# Substitutions in a nanobody against an arrestin-like protein

The target is an arrestin-like N-terminal domain-containing protein from Chloroflexota.

Target sequence: MAGANIEVTLQGGETIGTVKRFAPGDVVRGEVLAVPDGDLKSRRLVARLQWRTEGRGDIDRKVIEEMVLMEGPMQAGMPYQYSFQFTLPNEPWSYAGHYISIVWEVEAAIDIPFGRDPKGSQSFILSPLAEKADIW

Starting nanobody, numbered sequentially: EVQLVESGGGQVETGGSLRLSCQASGSISDIKVTAWFRQRPGKEREFVATIIISKNTITYGSSVKGRFTISRDNAKSTVYLQMNSLKPEDTAVYYCYAIARFRESWGQGTQVTVSS

Modelled complex:
């Protein structure tokens, strides 16, 4: 069963350590690099703007927007590179709490029937104030 | 832009070995993937081995896994393909490949011929 290596890179934003911060309403731009391990027939490579909860118990996940980057066959070993952009909503803000955190990310995936979709993601901070990002 | 020049091809007997080299020049710091592909007579181009630079992830084509090894020498800006236990079906033109940002580059190709 063929898989893939998928990487998501974000452009712009304010760099805080190893993480980028964006304000509500900003446009998050970036790239997806996908390299299949085997030939894939008639598949979609998608990018998703989403957030999830982390911490205690269940993980809640909300896909805000999905963008189809390409659809069609993919050759083993060949790198597929595509740009994306998403306009960020006003809420929810990134949050690092004692019990629950809100984590924003762009996730890229290849839809594979009857199998586990290969995925890659890059998290970021959505916050209106740069100084509030530092409490995380 | 990245330029790629292959070397090391030639003729070898079944069971033999060859080492291909690919020297990169130009905007080489932007390279995200390096790879070797080949085109066998009458066939479409197929991947042989791939390195994703960010995590040094290496993948081999199923027909060469265990026999071929891809590697890099960053000081020399060179990617190698060590080919061992060669078979007549490995006869092909071998191409070095790189992608930097949104621009791909191919070498001119080097012929490998494996005789019976």
């Amino acid at each position: 069963m063929a898989g893939a290596n998928i990487e998501v890179t974000l452009q712009g934003g304010e760099t805080i350590g190893t993480v980028k911060r964006f304000a509500p309403g900003d446009v998050v731009r970036g790239e997806v690099l996908a390299v299949p391990d085997g030939d894939l027939k008639s598949r979609r490579l998608v990018a998703r703007l989403q957030w999830r909860t982390e911490g205690r118990g269940d993980i809640d996940r909300k896909v805000i927007e999905e963008m189809v980057l390409m659809e069609g066959p993919m050759q083993a070993g060949m790198p597929y590179q595509y740009s994306f952009q998403f306009t960020l909503p006003n809420e929810p803000w990134s949050y690092a709490g004692h019990y629950i955190s809100i984590v924003w990310e762009v996730e890229a995936a290849i839809d594979i029937p009857f199998g586990r979709d290969p995925k890659g993601s890059q998290s970021f901070i959505l916050s209106p104030l740069a100084e509030k990002a530092d409490i995380w | 832009e990245v330029q790629l020049v292959e070397s090391g091809g030639g003729q070898v007997e079944t069971g033999g070995s060859l080492r291909l080299s690919c020297q990169a020049s130009g905007s080489i710091s932007d390279i995200k993937v390096t790879a070797w592909f080949r085109q066998r007579p009458g066939k479409e181009r197929e991947f042989v081995a791939t390195i994703i630079i960010s995590k040094n992830t290496i993948t081999y084509g199923s027909s060469v896994k265990g026999r071929f090894t891809i590697s890099r020498d960053n000081a020399k800006s060179t990617v190698y393909l060590q080919m061992n236990s060669l078979k007549p079906e490995d006869t092909a033109v071998y191409y070095c490949y790189a992608i930097a940002r949104f621009r791909e580059s191919w070498g001119q190709g080097t012929q490998v011929t494996v005789s019976s």

Every structure and binding outcome here comes from computation, not measurement.

## T to I at position 57, Y to M at position 97

The binder's T57, in CDR2, only grazes target N5, while its Y97, in CDR3, rests against target M78 and P79. Does this pair of substitutions raise affinity, lower it or leave it alone?

It lowers predicted affinity, so the starting design remains the running best. I57 still grazes N5, and M97 keeps P79 but loses M78. That loss may matter in this pose, though neither substitution is tested alone here.

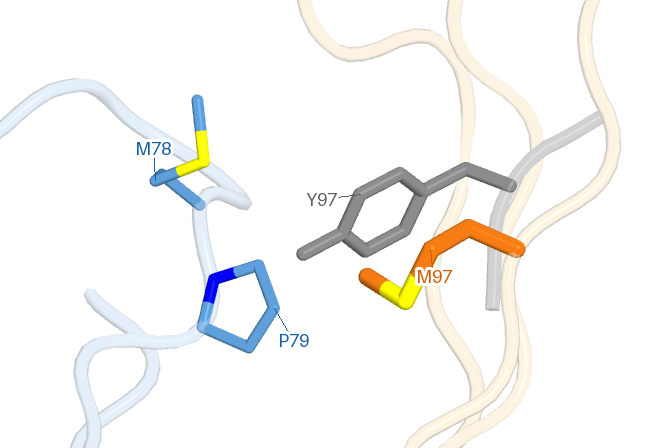
Y to M at position 97 beside target M78 and P79, with the old side chain gray, the new one orange and target residues blue. These views use one predicted model apiece and draw its polar contacts as dashes; only those that persist from model to model count as bonds in the text.

## F to Y at position 102, E to F at position 104

In CDR3, F102 lies against target E31 and Q81, and E104 brushes target M78. What do these substitutions do to binding?

Predicted binding suffers badly, and both are dropped. The mutant cannot be placed reliably on the target, so there are no contacts to explain why.

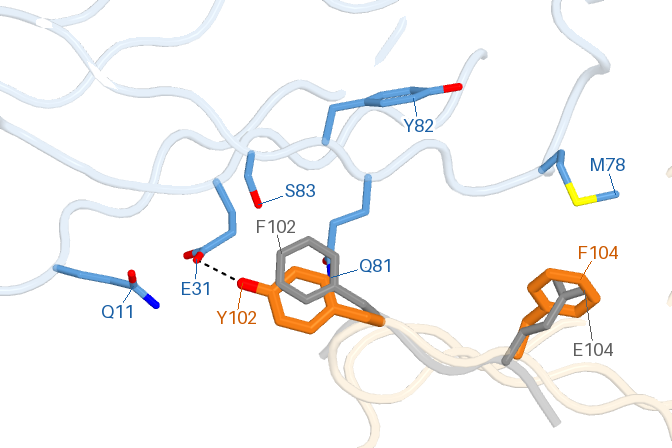
F to Y at position 102 and E to F at position 104, with target Q11, E31, M78 and Q81.

## S to E at position 54, I to D at position 99

S54 in CDR2 hydrogen-bonds to target E7, and I99 in CDR3 touches target P79. Would acidic replacements tighten or loosen the grip?

Loosen it, the prediction says, so neither stays. E54 loses the hydrogen bond and only skims target E7 and T9, while D99 still meets P79. Repulsion from E7 could be responsible, as could a charge against nonpolar proline.

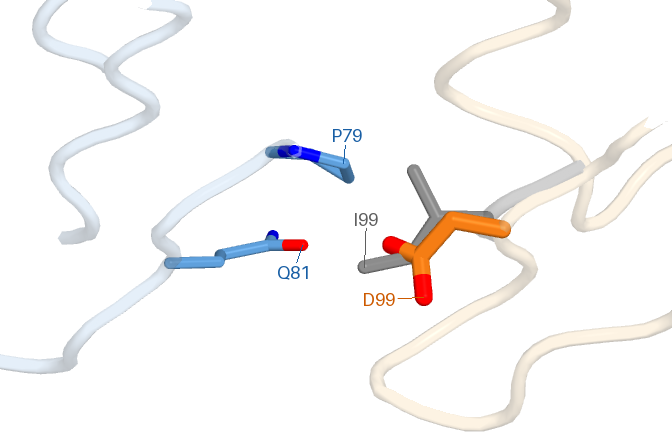
I to D at position 99, with target P79 and Q81.

## K to S at position 55

K55 in CDR2 makes only glancing contact with target E7. Is serine here affinity-enhancing, affinity-reducing or neutral?

It is predicted to be neutral, and the starting design stands. S55 gains a hydrogen bond to E7, but binder F102 loses target E31, and the two may offset each other.

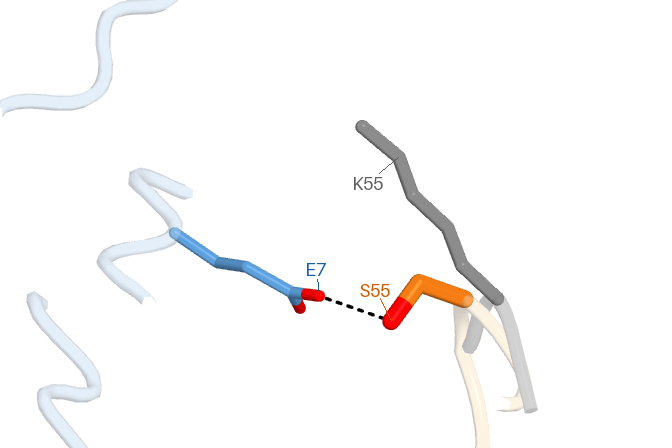
K to S at position 55, with target E7.

## R to P at position 101

R101 in CDR3 uses its backbone to hydrogen-bond to target Q81. How does binding respond to proline?

Modelled binding improves, and this mutant becomes the running best. The pose shifts: P101 settles against target T9, and K32 in CDR1 gains a salt bridge to target E7 and contact with L33. Some contacts go, including binder R45's backbone bond to target Q75. Proline restricts the backbone, which may shape CDR3 to suit the new pose.

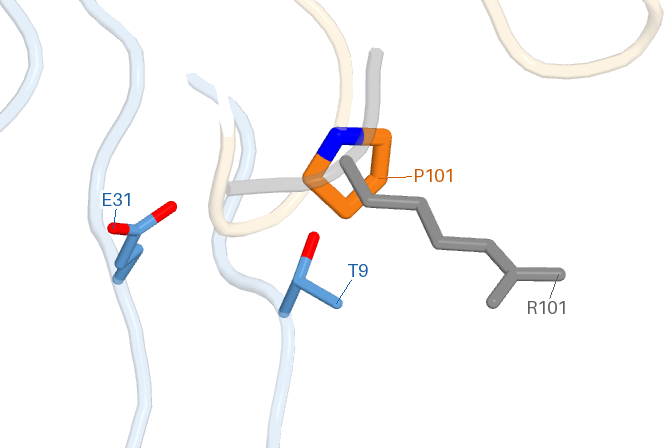
R to P at position 101, with target T9 and E31 and the old binder overlaid on the new pose.

## Y to M at position 97

In the shifted pose, binder Y97 leans on target P79 alone. Would methionine strengthen or weaken the hold?

Likely neither: predicted binding is about the same, and tyrosine stays. M97 also reaches P79. With no M78 contact left to lose, another sizeable hydrophobic side chain seems enough.

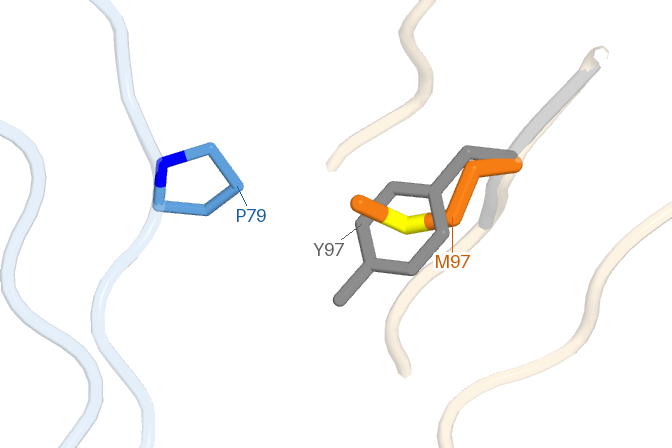
Y to M at position 97, with target P79.

## K to S at position 55, I to V at position 99

Binder K55 now lies along target N5 and hydrogen-bonds to it, while binder I99 touches target L33 and Q81. Does affinity rise, fall or hold with these shorter side chains?

Computed affinity falls, and the pair is set aside. S55 has no consistent target contact, and V99 keeps L33 but trades Q81 for P79. Either could matter, since the earlier neutral result for serine came in a different pose.

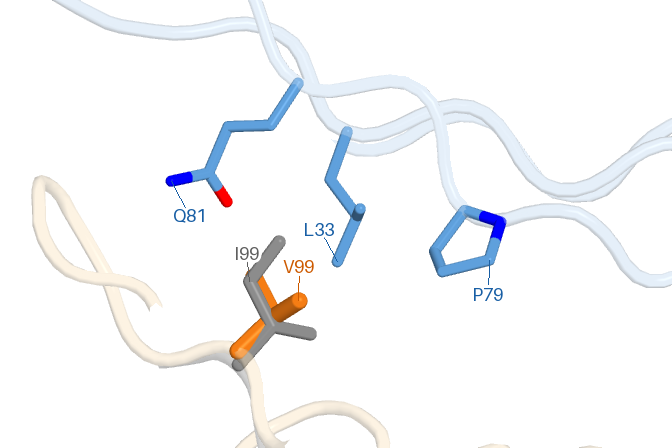
I to V at position 99, with target L33, P79 and Q81.

## I to L at position 52

I52 in CDR2 sits against target N5 and V35. What is the effect of switching to its isomer, leucine?

It is favourable: predicted binding improves, and L52 joins P101 in the running best. Leucine touches the same residues, so the contacts don't explain the gain. Its branch, farther from the backbone, may simply fit better.

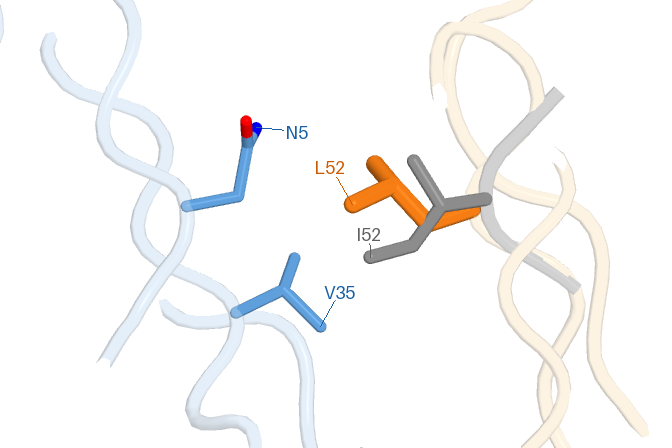
I to L at position 52, with target N5 and V35.

## T to W at position 59, E to N at position 104

T59 in CDR2 touches target A76 and G77, while binder E104 has no lasting partner on the target. Would tryptophan and asparagine tighten or loosen the grip?

They are predicted to tighten it, and both enter the running best. W59 spans target V35 and G77. N104 hydrogen-bonds to target Q81, as do the backbones of binder A100 and R103, although binder L52 loses V35 and K55 eases away from target N5. The broad ring, the bonds around Q81 or both could account for the gain.

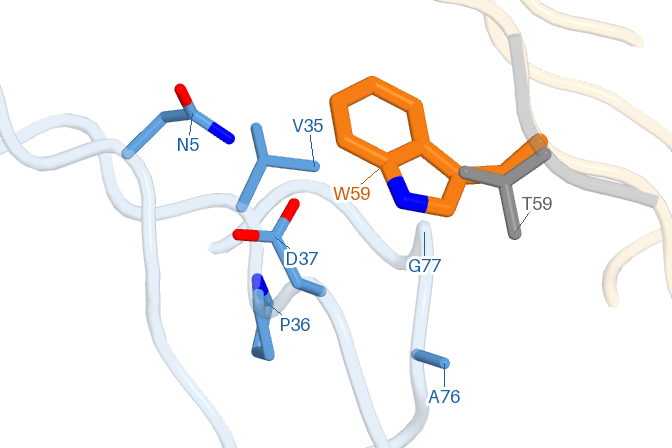
T to W at position 59, with nearby target residues including V35, A76 and G77.

## F to P at position 102

Binder F102 now covers target T9, Q11, G30 and E31, and its backbone hydrogen-bonds to E31. Does proline enhance affinity, reduce it or make no difference?

It makes little predicted difference, so phenylalanine stays. P102 keeps Q11 and E31, and its backbone bonds to target Q81 instead. Neighbouring P101 picks up T9 and E31, perhaps compensating for the missing aromatic ring.

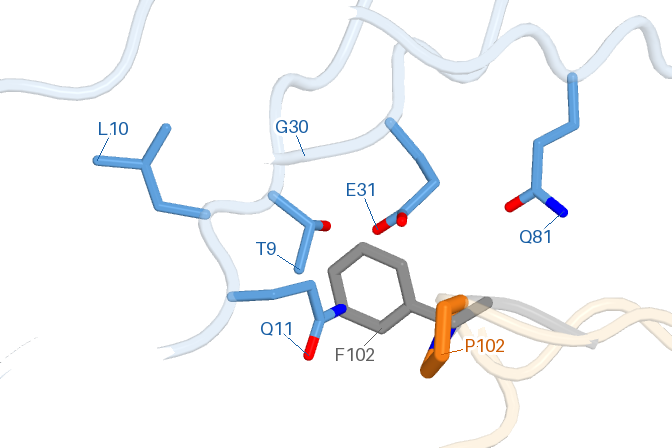
F to P at position 102, with target T9, Q11, G30, E31 and Q81.

## L to I at position 52, F to I at position 102

Binder L52 touches target N5, and binder F102 spreads across target T9, Q11, G30 and E31. How does binding fare with isoleucine at both?

Modelled binding suffers greatly, and neither is kept. I52 reaches N5 and V35, while I102 retains only Q11 and the backbone bond to E31. Binder S54 also loses its bond to target E7. Undoing the earlier leucine gain and covering less surface at 102 may both contribute.

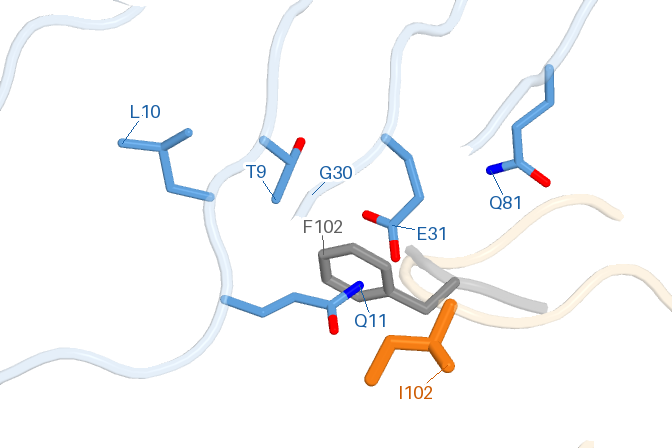
F to I at position 102, with target T9, Q11, G30, E31 and Q81.

## F to Y at position 102

Tyrosine adds just a hydroxyl to binder F102, the ring lying over target T9, Q11, G30 and E31. Would that firm up the hold or weaken it?

It is expected to weaken it, leaving the running best unchanged. Y102 keeps those contacts and adds hydrogen bonds to the backbone of target L10 and Q11, so contacts alone don't explain the result. Stripping water from the hydroxyl may cost more than the bonds repay.

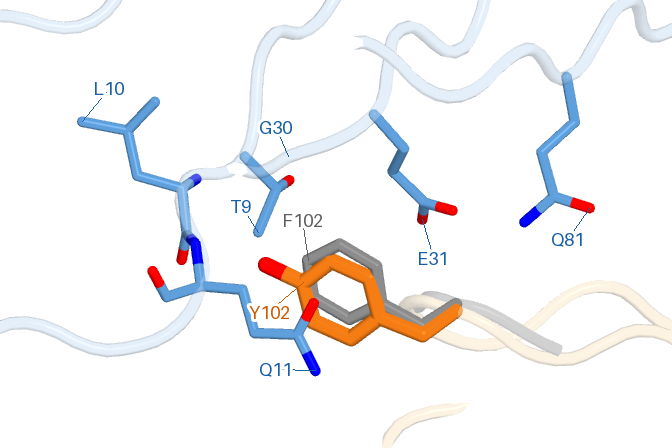
F to Y at position 102, with target T9, L10, Q11, G30 and E31.

## F to Y at position 102, N to Q at position 104

Binder F102 occupies that same patch, and binder N104 hydrogen-bonds to target Q81. Is tyrosine paired with the longer glutamine affinity-enhancing, affinity-reducing or neutral?

The prediction is affinity-reducing, and the pair is dropped. Y102 again bonds to the target backbone, but Q104 hardly meets Q81, and the backbone bonds to it from binder A100 and R103 vanish. Glutamine may be too long for this network, though tyrosine alone already lowers predicted binding.

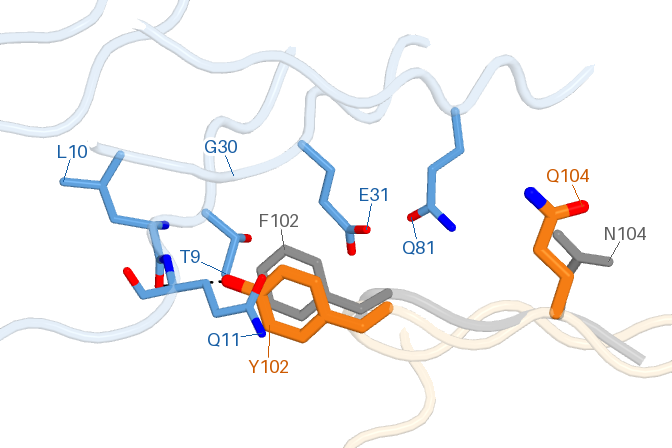
F to Y at position 102 and N to Q at position 104, with target T9, L10, Q11, E31 and Q81.

## I to F at position 99

Binder I99 nestles among target L33, P79 and Q81. What does the larger phenylalanine do to binding?

Computed binding drops sharply, so isoleucine stays. F99 keeps L33 and Q81 but loses P79. Binder K32 parts from target T9 and L33, and binder A100 loses its backbone bond to Q81. The ring is probably too bulky for a site that suits isoleucine's shape.

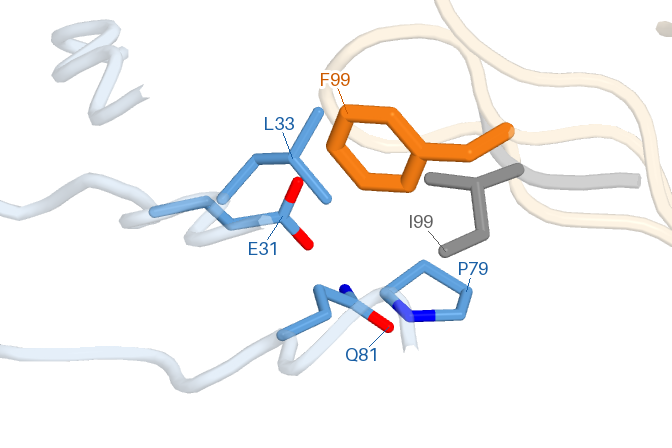
I to F at position 99, with target E31, L33, P79 and Q81.

## Y to R at position 97, P to I at position 101

Binder Y97 rests on target P79, while binder P101 now just brushes target E31. Would this pair tighten or loosen the grip?

It loosens the modelled grip and is not carried forward. R97 scarcely reaches P79, I101 touches target T9, and binder K32 and S54 lose their hydrogen bonds to target T9 and E7. Reduced nonpolar cover on P79 or a freer loop could be the cause.

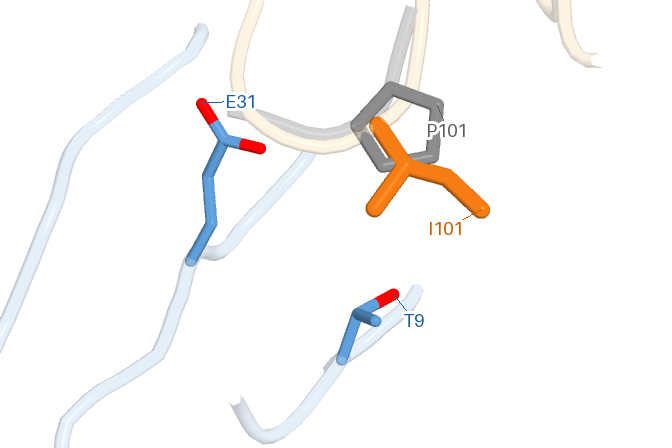
P to I at position 101, with target T9 and E31.

## K to A at position 55

Binder K55 only skims target N5 in the running best. Does trimming it to alanine raise affinity, lower it or leave it alone?

Predicted affinity is about the same, and lysine stays. A55 skims N5 too, suggesting that this side chain contributes little in the current design.

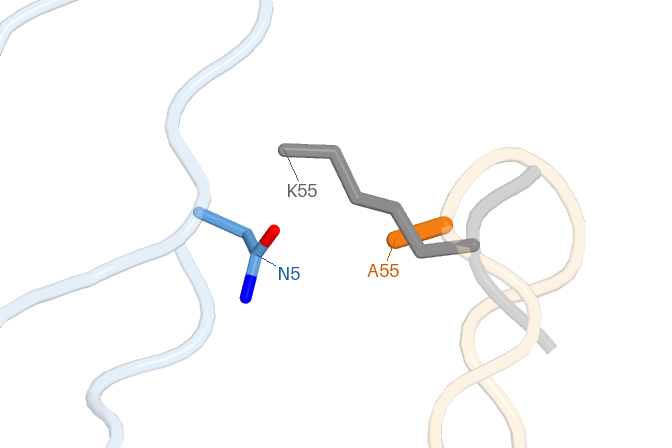
K to A at position 55, with target N5.

## The overall best design

The best design carries I to L at position 52, T to W at position 59, R to P at position 101 and E to N at position 104. It is predicted to bind far better than the start, with a confidently modelled interface.

Final sequence: EVQLVESGGGQVETGGSLRLSCQASGSISDIKVTAWFRQRPGKEREFVATILISKNTIWYGSSVKGRFTISRDNAKSTVYLQMNSLKPEDTAVYYCYAIAPFRNSWGQGTQVTVSS

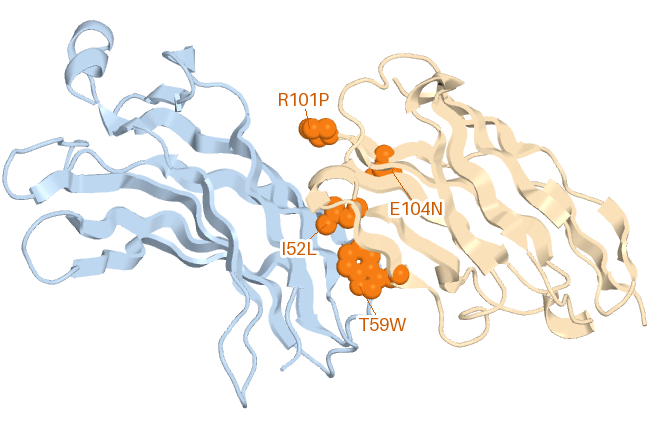
The whole final complex, with the target pale blue, the binder pale orange and side chains that differ from the start as orange spheres.

## What this target wants from a binder

In CDR3, the predictions favour isoleucine at 99 among target L33, P79 and Q81, tyrosine or methionine at 97 against P79, and proline at 101. Phenylalanine at 102 covers target T9, Q11, G30 and E31, with proline doing about as well. Asparagine at 104 joins the loop's backbone in bonding to Q81, though its benefit appears only alongside tryptophan at 59, which lies over target V35 and G77.

Elsewhere, the favoured design has leucine at 52 against target N5, serine at 54 bonding to target E7, and lysine at 32 engaging target E7 and T9. Binder V33 adds nonpolar contact with target L33 and P79, while binder F37, F47 and T50 hold the target loop from Q75 to M78. Position 55 tolerates alanine.

The predictions argue against phenylalanine at 99 and against tyrosine at 102, despite its extra hydrogen bonds. Acids at 54 and 99, valine at 99, arginine at 97, isoleucine at 101 or 102 and glutamine at 104 also warrant caution, though each is seen only in a double mutant.